# Fitting a helical minibinder to a DUF3284 domain-containing protein

The site considered here, on a DUF3284 domain-containing protein from an Erysipelotrichia bacterium, posed a problem of mixed chemistry. Its helices, strands and loops presented hydrophobic side chains among polar and charged ones, so a binder had to cover nonpolar surface without stranding groups that need water or a partner. All structures and binding outcomes described here were computed rather than measured.

Target sequence: MLKYEKVLNVSASDFYNTVLLSIIAEIKQATGKTVTIADLKNGYKYKNNIKRNGKWVEGSVNIRRPILNKEIVTTLTVLKSSYEMKYIIEKISEDSIKVTHIQTSPVSDGFINSLLFKNRTNKRFKDIEKYIKQTGKKETE

Starting minibinder, 63 residues forming two helices: MSFFRKFIYFTIFQEAMSRVSKKFNKLLKKAKSKGEKKKIKKLIKALVKGLDKEYDKFEELFD

Predicted complex (target, then binder):
Amino acid sequence: MLKYEKVLNVSASDFYNTVLLSIIAEIKQATGKTVTIADLKNGYKYKNNIKRNGKWVEGSVNIRRPILNKEIVTTLTVLKSSYEMKYIIEKISEDSIKVTHIQTSPVSDGFINSLLFKNRTNKRFKDIEKYIKQTGKKETE
Amino acid sequence: MSFFRKFIYFTIFQEAMSRVSKKFNKLLKKAKSKGEKKKIKKLIKALVKGLDKEYDKFEELFD
Repeated sequence: MLKYEKVLNVSASDFYNTVLLSIIAEIKQATGKTVTIADLKNGYKYKNNIKRNGKWVEGSVNIRRPILNKEIVTTLTVLKSSYEMKYIIEKISEDSIKVTHIQTSPVSDGFINSLLFKNRTNKRFKDIEKYIKQTGKKETE
Repeated sequence: MSFFRKFIYFTIFQEAMSRVSKKFNKLLKKAKSKGEKKKIKKLIKALVKGLDKEYDKFEELFD
């Protein structure tokens, strides 16, 4: 289990909605279907073809337990492996949150994977924070 | 708006790196001293820094 947390200077609602909108964009990229946030409430599932080692492999993604502004849980299944990606959002103030990313996977949690996970998750959170600040709230309206 | 796609592909990258990760874990276990472990961890950190830099270039393909 890999875990990384960071304080971001954005609202819980903006972070939550940005992550869900990025999932919606990925569903459109992967399947051609346009879905809404409302469609994701009931454990939405879709198939995703992922390029791995020069070959396309079929994956399945399941949105399991979105809790408004507090939690998003997704499961990626590729071949025989299942990966859980959890985001926990804790409000500090109207414009500040603590976000925790938890990854559960069958892959070993060695020193290399821990450093890669920390670095990539930190970058992703900074990119999301920057995106939210640059666009304001227009994407949720 | 490719944040979730980037998370998916990074997860696959972690799986692809599992053999390299196992080899370095073996080296850490075989280290005979605390000083030797520190040298191996320093090499791992330098490797990870280089991988992160190259992975940034890969992620730009999703933008």

Each variant was made from, and compared with, the best design up to that point, termed the parent sequence.

## The contact face of the first helix

The variant combining F3W and T11A left predicted binding about the same, and the parent sequence was retained. The binder's Trp3 covered much the same surface as Phe3, including the target's Thr18, Ile128 and Tyr131. Its Ala11 still touched the target's Tyr83 but lacked the hydroxyl that had bonded to Gln103. Either that hydrogen bond contributed little or the substitutions offset each other.

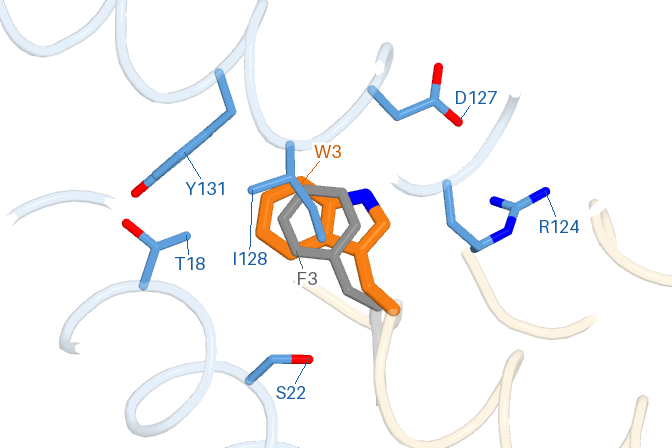
F3W beside the target's Thr18, Ile128 and Tyr131, with the old side chain gray, the new one orange and target residues blue. Each close-up shows one of several predicted models, with close polar atoms joined by dashes; some don't hold up in repeat predictions, and the text doesn't count them.

Together, A16E, S18Q and F62L were predicted to boost binding, and all three entered the parent sequence. The binder's Gln18 lay against the target's Val107, which the shorter serine had only grazed. Its Glu16 brought a negative charge just within reach of the target's Arg52, while binder position 62 made no lasting target contact before or after. Longer reach and charge complementarity may have helped, but no substitution could be credited alone.

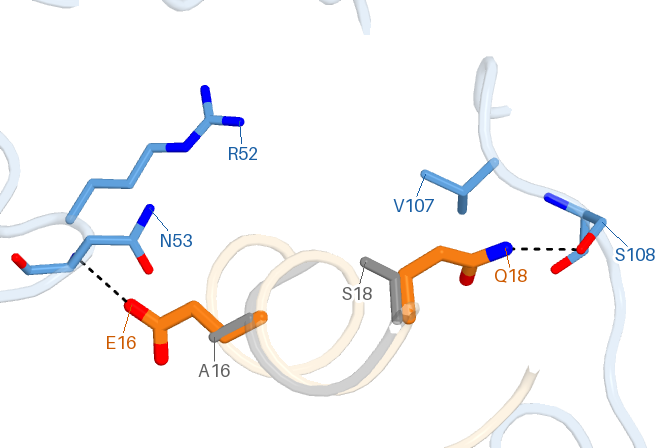
S18Q and A16E with the target's Arg52, Asn53, Val107 and Ser108.

With F10L and Q14L, predicted binding was stronger, and both were carried forward. The binder's Phe10 had covered the target's Leu116, Phe117 and Arg120; leucine there retained only Arg120. The binder's Leu14 took over the vacated hydrophobic pair, giving up glutamine's side-chain hydrogen bonds to the target's Gln103 and Asn113 while making a backbone hydrogen bond with Asn113. This nonpolar patch was perhaps better served from position 14, although neither substitution was tested separately.

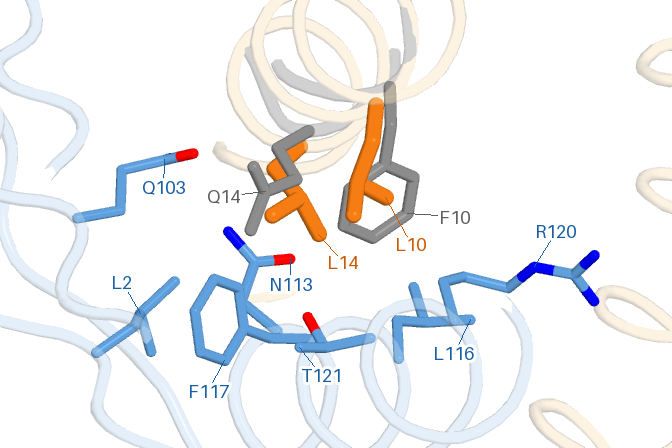
Q14L and F10L with the target's Asn113, Leu116, Phe117 and Arg120.

## Nonpolar contacts with the target's helices

F24V with Y55F made no appreciable difference to predicted binding and was not adopted. The binder's Val24 lost phenylalanine's contact with the target's Ile112, but its Met17 and Leu47 now touched that residue, possibly compensating. The binder's Phe55 rested on the target's Arg120 as tyrosine had, so that contact did not require the hydroxyl.

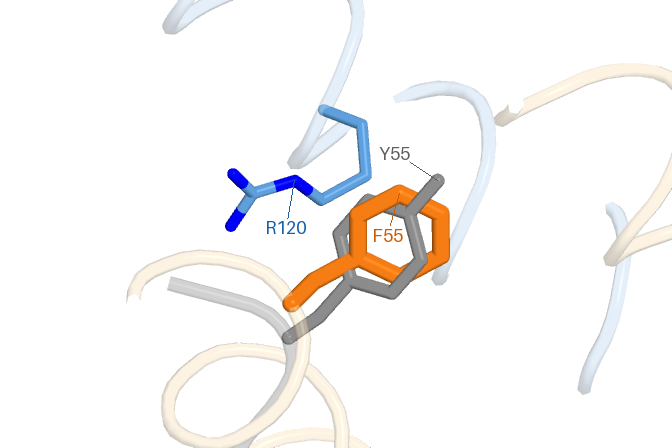
Y55F beside the target's Arg120.

When F3W was made alone, predicted binding was essentially unchanged, and the parent sequence kept phenylalanine. The binder's Trp3 preserved contacts with the target's Thr18, Arg124, Ile128 and Tyr131, lost Asp127, and exchanged packing against Ser22 for a backbone hydrogen bond. The larger ring apparently offered no net advantage.

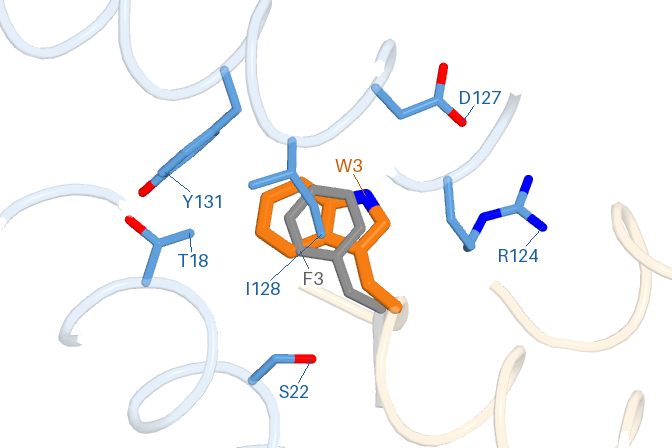
F3W among the target's Ser22, Arg124, Asp127 and Tyr131.

I44G was predicted to boost binding and joined the parent sequence. In the binder's second helix, Ile44 had lain against the target's Phe111 and Ile112, which glycine scarcely reached. However, the binder's Phe24 and Lys45 gained contact with the target's Phe111, and its Asn25 hydrogen-bonded to that residue's backbone. Glycine usually destabilizes helices, but removing the branched side chain may have let neighboring residues settle closer to the target.

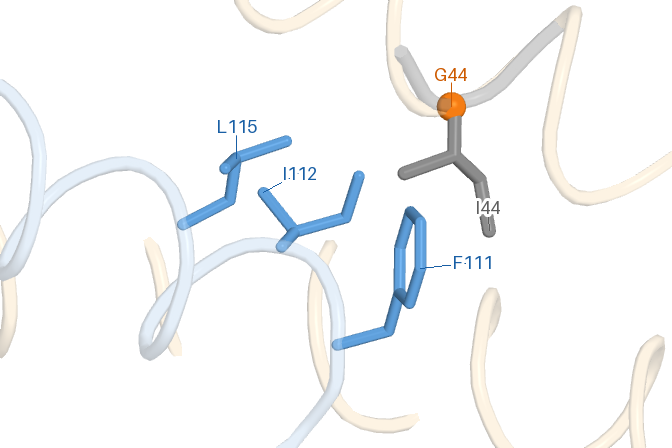
I44G with the target's Phe111, Ile112 and Leu115.

## Between the target's helices and strands

Predicted binding was weaker with L14A and F58Y, and the variant was set aside. The binder's Ala14 retained the backbone hydrogen bond with the target's Asn113 but no longer covered Asn113, Leu116 or Phe117. Its Tyr58 lost only a glancing contact with the target's Arg52. Lost hydrophobic packing at position 14 seemed the likelier cause, though the pairing prevented a firm assignment.

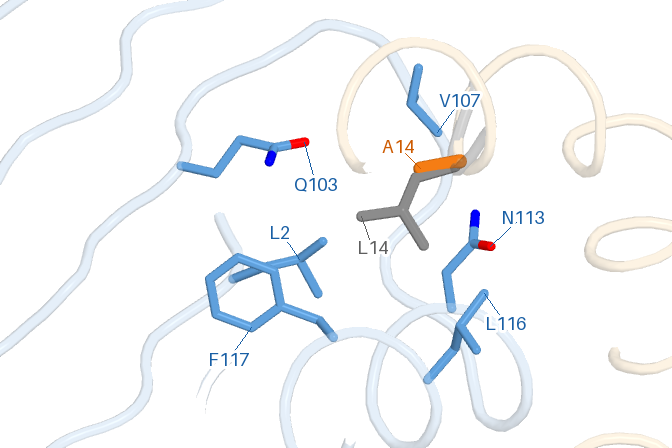
L14A with the target's Asn113, Leu116 and Phe117.

The combination of I12M, L14K and D56E was predicted to diminish binding, so the parent sequence stood. The binder's Lys14 touched the target's Leu2 and Asn113 but left Leu116 and Phe117, a patch poorly suited to a charged group. Its Met12 traded the target's Arg52 for Leu76 and Tyr83, and its Glu56 added a salt bridge to the target's Lys123. Uncovering the hydrophobic patch may again have outweighed any gains.

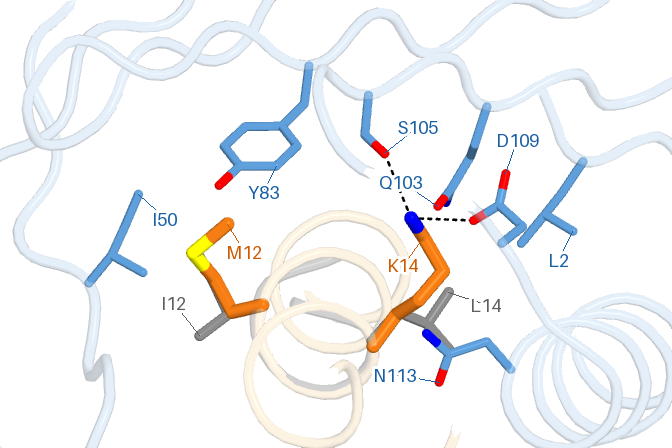
L14K and I12M with the target's Leu2, Ile50, Tyr83 and Asn113.

For F4I with Y9F, predicted binding was far weaker, and neither substitution was kept. The binder's Phe4 had reached from a target helix to the strand residues Val61, Thr74 and Met85; isoleucine touched only the helical Ser22, Ile23 and Glu26. Without tyrosine's hydroxyl, the binder's Phe9 lost the hydrogen bond to the target's Lys51 backbone, along with packing against Ile50 and Lys51. Either loss, or both, could have accounted for the decline.

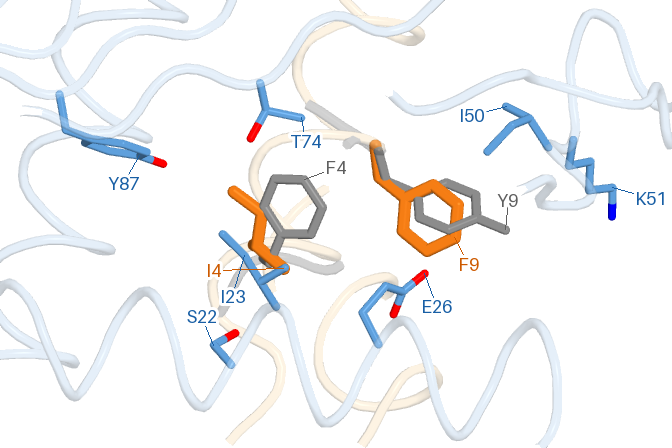
F4I and Y9F with the target's Ile23, Glu26, Ile50, Lys51 and Thr74.

## Around the target's arginines

F13Y had little effect on predicted binding and was not retained. The binder's Phe13 had touched the target's Arg52 and Leu116, whereas tyrosine touched only Leu116. The added hydroxyl found no hydrogen-bonding partner on the target, and the ring common to both residues appeared sufficient.

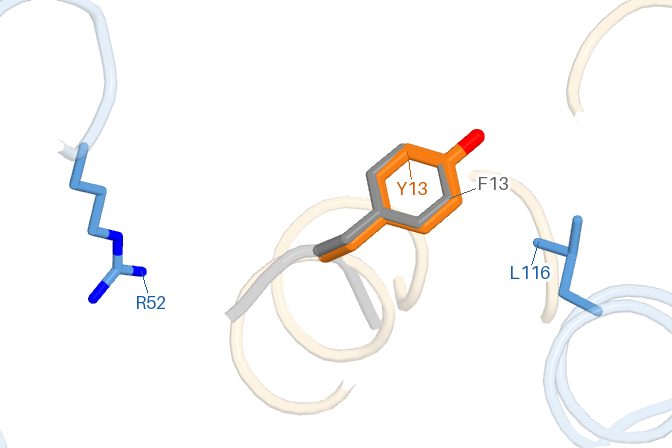
F13Y with the target's Arg52 and Leu116.

E59Q weakened predicted binding, and the parent sequence kept its glutamate. The binder's Glu59 had formed salt bridges with the target's Arg120 and Arg124; glutamine, similar in size but neutral, only brushed them. This single substitution pointed to charge pairing as the useful feature, although the binder's Met1 also lost its target contacts.

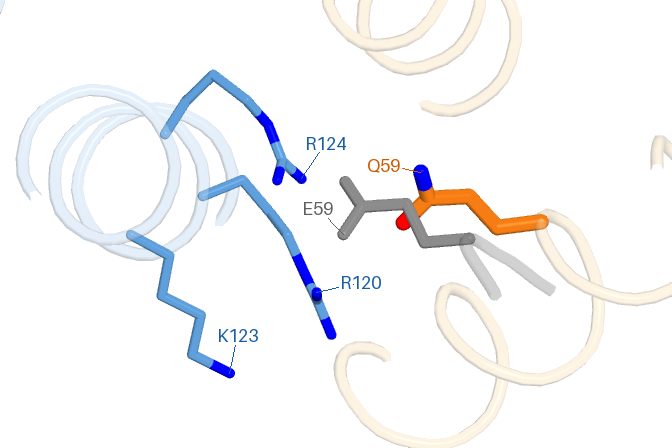
E59Q with the target's Arg120, Lys123 and Arg124.

The variant carrying E16G and Q18F roughly matched the parent sequence in predicted binding and did not replace it. The binder's Gly16 lost glutamate's salt bridge to the target's Arg52, but its neighbor Glu15 formed one instead, which may have masked the loss. The binder's Phe18 contacted the target's Val107 as glutamine had.

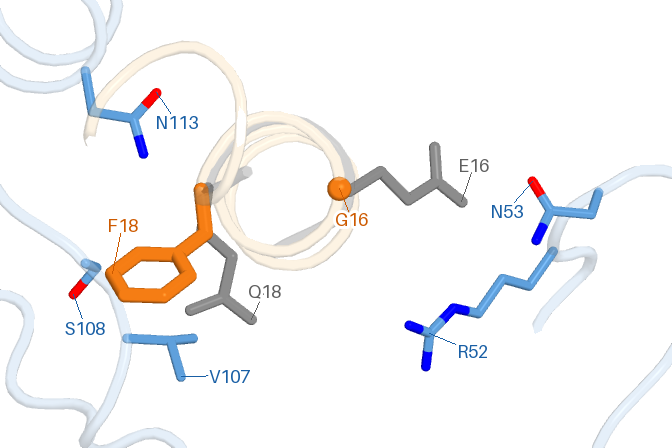
Q18F and E16G with the target's Arg52, Asn53 and Val107.

## The target's Phe111 region and strand surface

With F24W, predicted binding was weaker, and the substitution was discarded. The binder's Trp24 still touched the target's Phe111 and Ile112, but nearby contacts suffered: the binder's Asn25 lost its hydrogen bond to the Phe111 backbone, its Leu28 left that same residue, and its Ser21 no longer lay against the target's Asn113. Since valine had been tolerated here alongside Y55F, crowding by the larger indole was a plausible explanation.

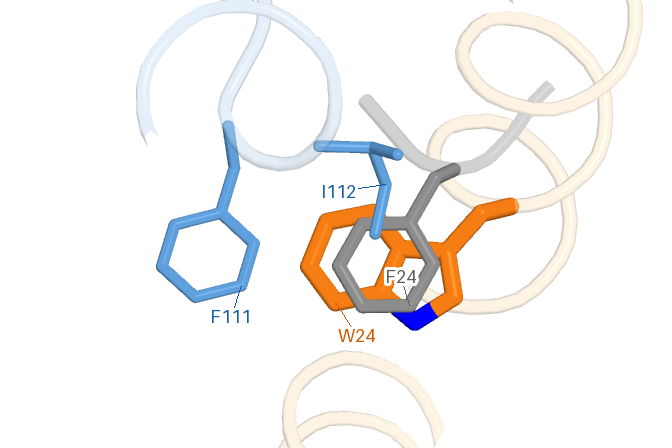
F24W beside the target's Phe111 and Ile112.

T11F, S21L and N25Y together were predicted to diminish binding greatly, and none was adopted. The binder's Phe11 lost threonine's hydrogen bond to the target's Gln103 and its contact with Leu76, reaching Glu84 and Met85 instead. Its Leu21 gave up serine's hydrogen bond to the target's Asn113 backbone, and its Leu14 separated from the target's Asn113 and Phe117. New hydrogen bonds from the binder's Tyr25 to the target backbone did not compensate. Because alanine had been tolerated at position 11 alongside F3W, excess bulk there seemed likelier to matter than the missing hydroxyl, though the three effects were not separable.

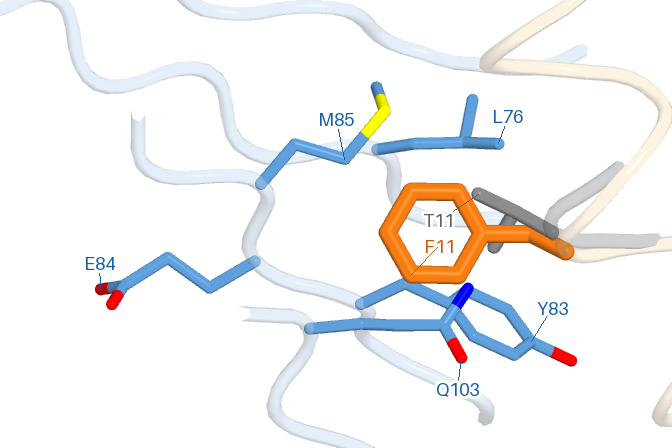
T11F with the target's Leu76, Tyr83, Met85 and Gln103.

After S21Q, predicted binding stayed about level, and the parent sequence was unchanged. The binder's Gln21 hydrogen-bonded to the backbone of the target's Phe111, Ile112 and Asn113, where serine had bonded only to Asn113. The binder's Asn25 and Leu28 meanwhile lost their hold on the target's Phe111, suggesting an even exchange of interactions.

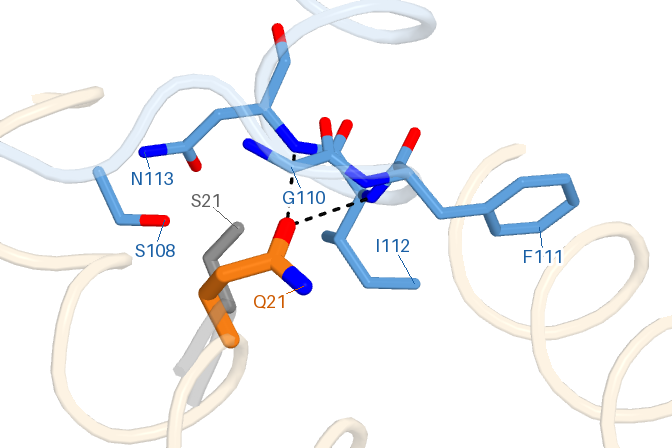
S21Q with the target's Gly110, Phe111, Ile112 and Asn113.

I8Y made predicted binding far weaker and was rejected. The binder's Ile8 had rested on the target's Ile50, whereas tyrosine reached Val61, Leu76 and Met85, partly the surface used by the binder's Phe4. The binder's Met1 also lost contact with the target's Leu21, Ser22 and Tyr131. Accommodating the large, polar-tipped ring may have displaced the start of the first helix.

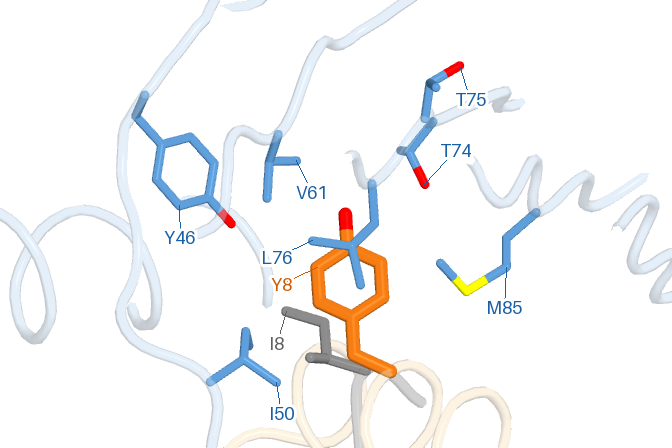
I8Y with the target's Ile50, Val61, Leu76 and Met85.

## The interface as a whole

The best design overall was the parent sequence established by I44G, which also carried F10L, Q14L, A16E, S18Q and F62L. Its predicted binding was far stronger than that of the starting design, and its interface was modelled with confidence.

Final sequence: MSFFRKFIYLTIFLEEMQRVSKKFNKLLKKAKSKGEKKKIKKLGKALVKGLDKEYDKFEELLD

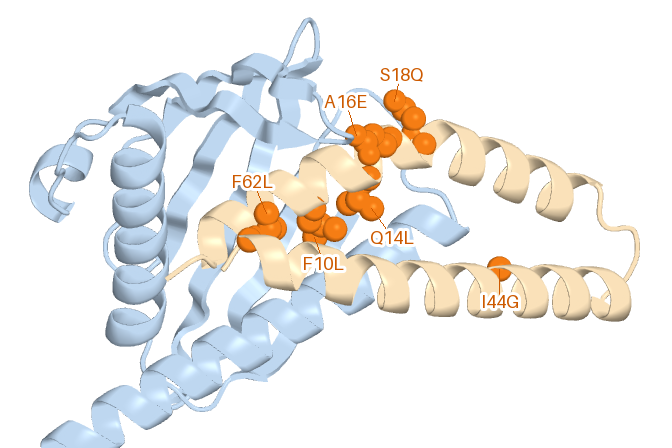
The whole final complex, with the target pale blue, the binder pale orange and side chains differing from the start as orange spheres.

The predictions favored a first helix with side chains matched in size to the target. The binder's Phe4 spanned helix and strands, its Tyr9 bonded to the target backbone, and its Leu14 covered the target's Leu116 and Phe117, although support for each came from combined substitutions. Single substitutions favored isoleucine over tyrosine at binder position 8, an acidic residue at 59 facing the target's Arg120 and Arg124, and glycine over isoleucine at 44 beside the target's Phe111.

Binder positions 3 and 13 accepted other aromatic residues, and 16, 18 and 21 allowed some variation. The predictions argued against Tyr8, Trp24 and a neutral residue 59 in the binder and, less directly, against a bulky residue 11 or a very small or charged residue 14. Overall, they favored covered hydrophobic patches and paired arginines, without added bulk that displaced neighboring contacts.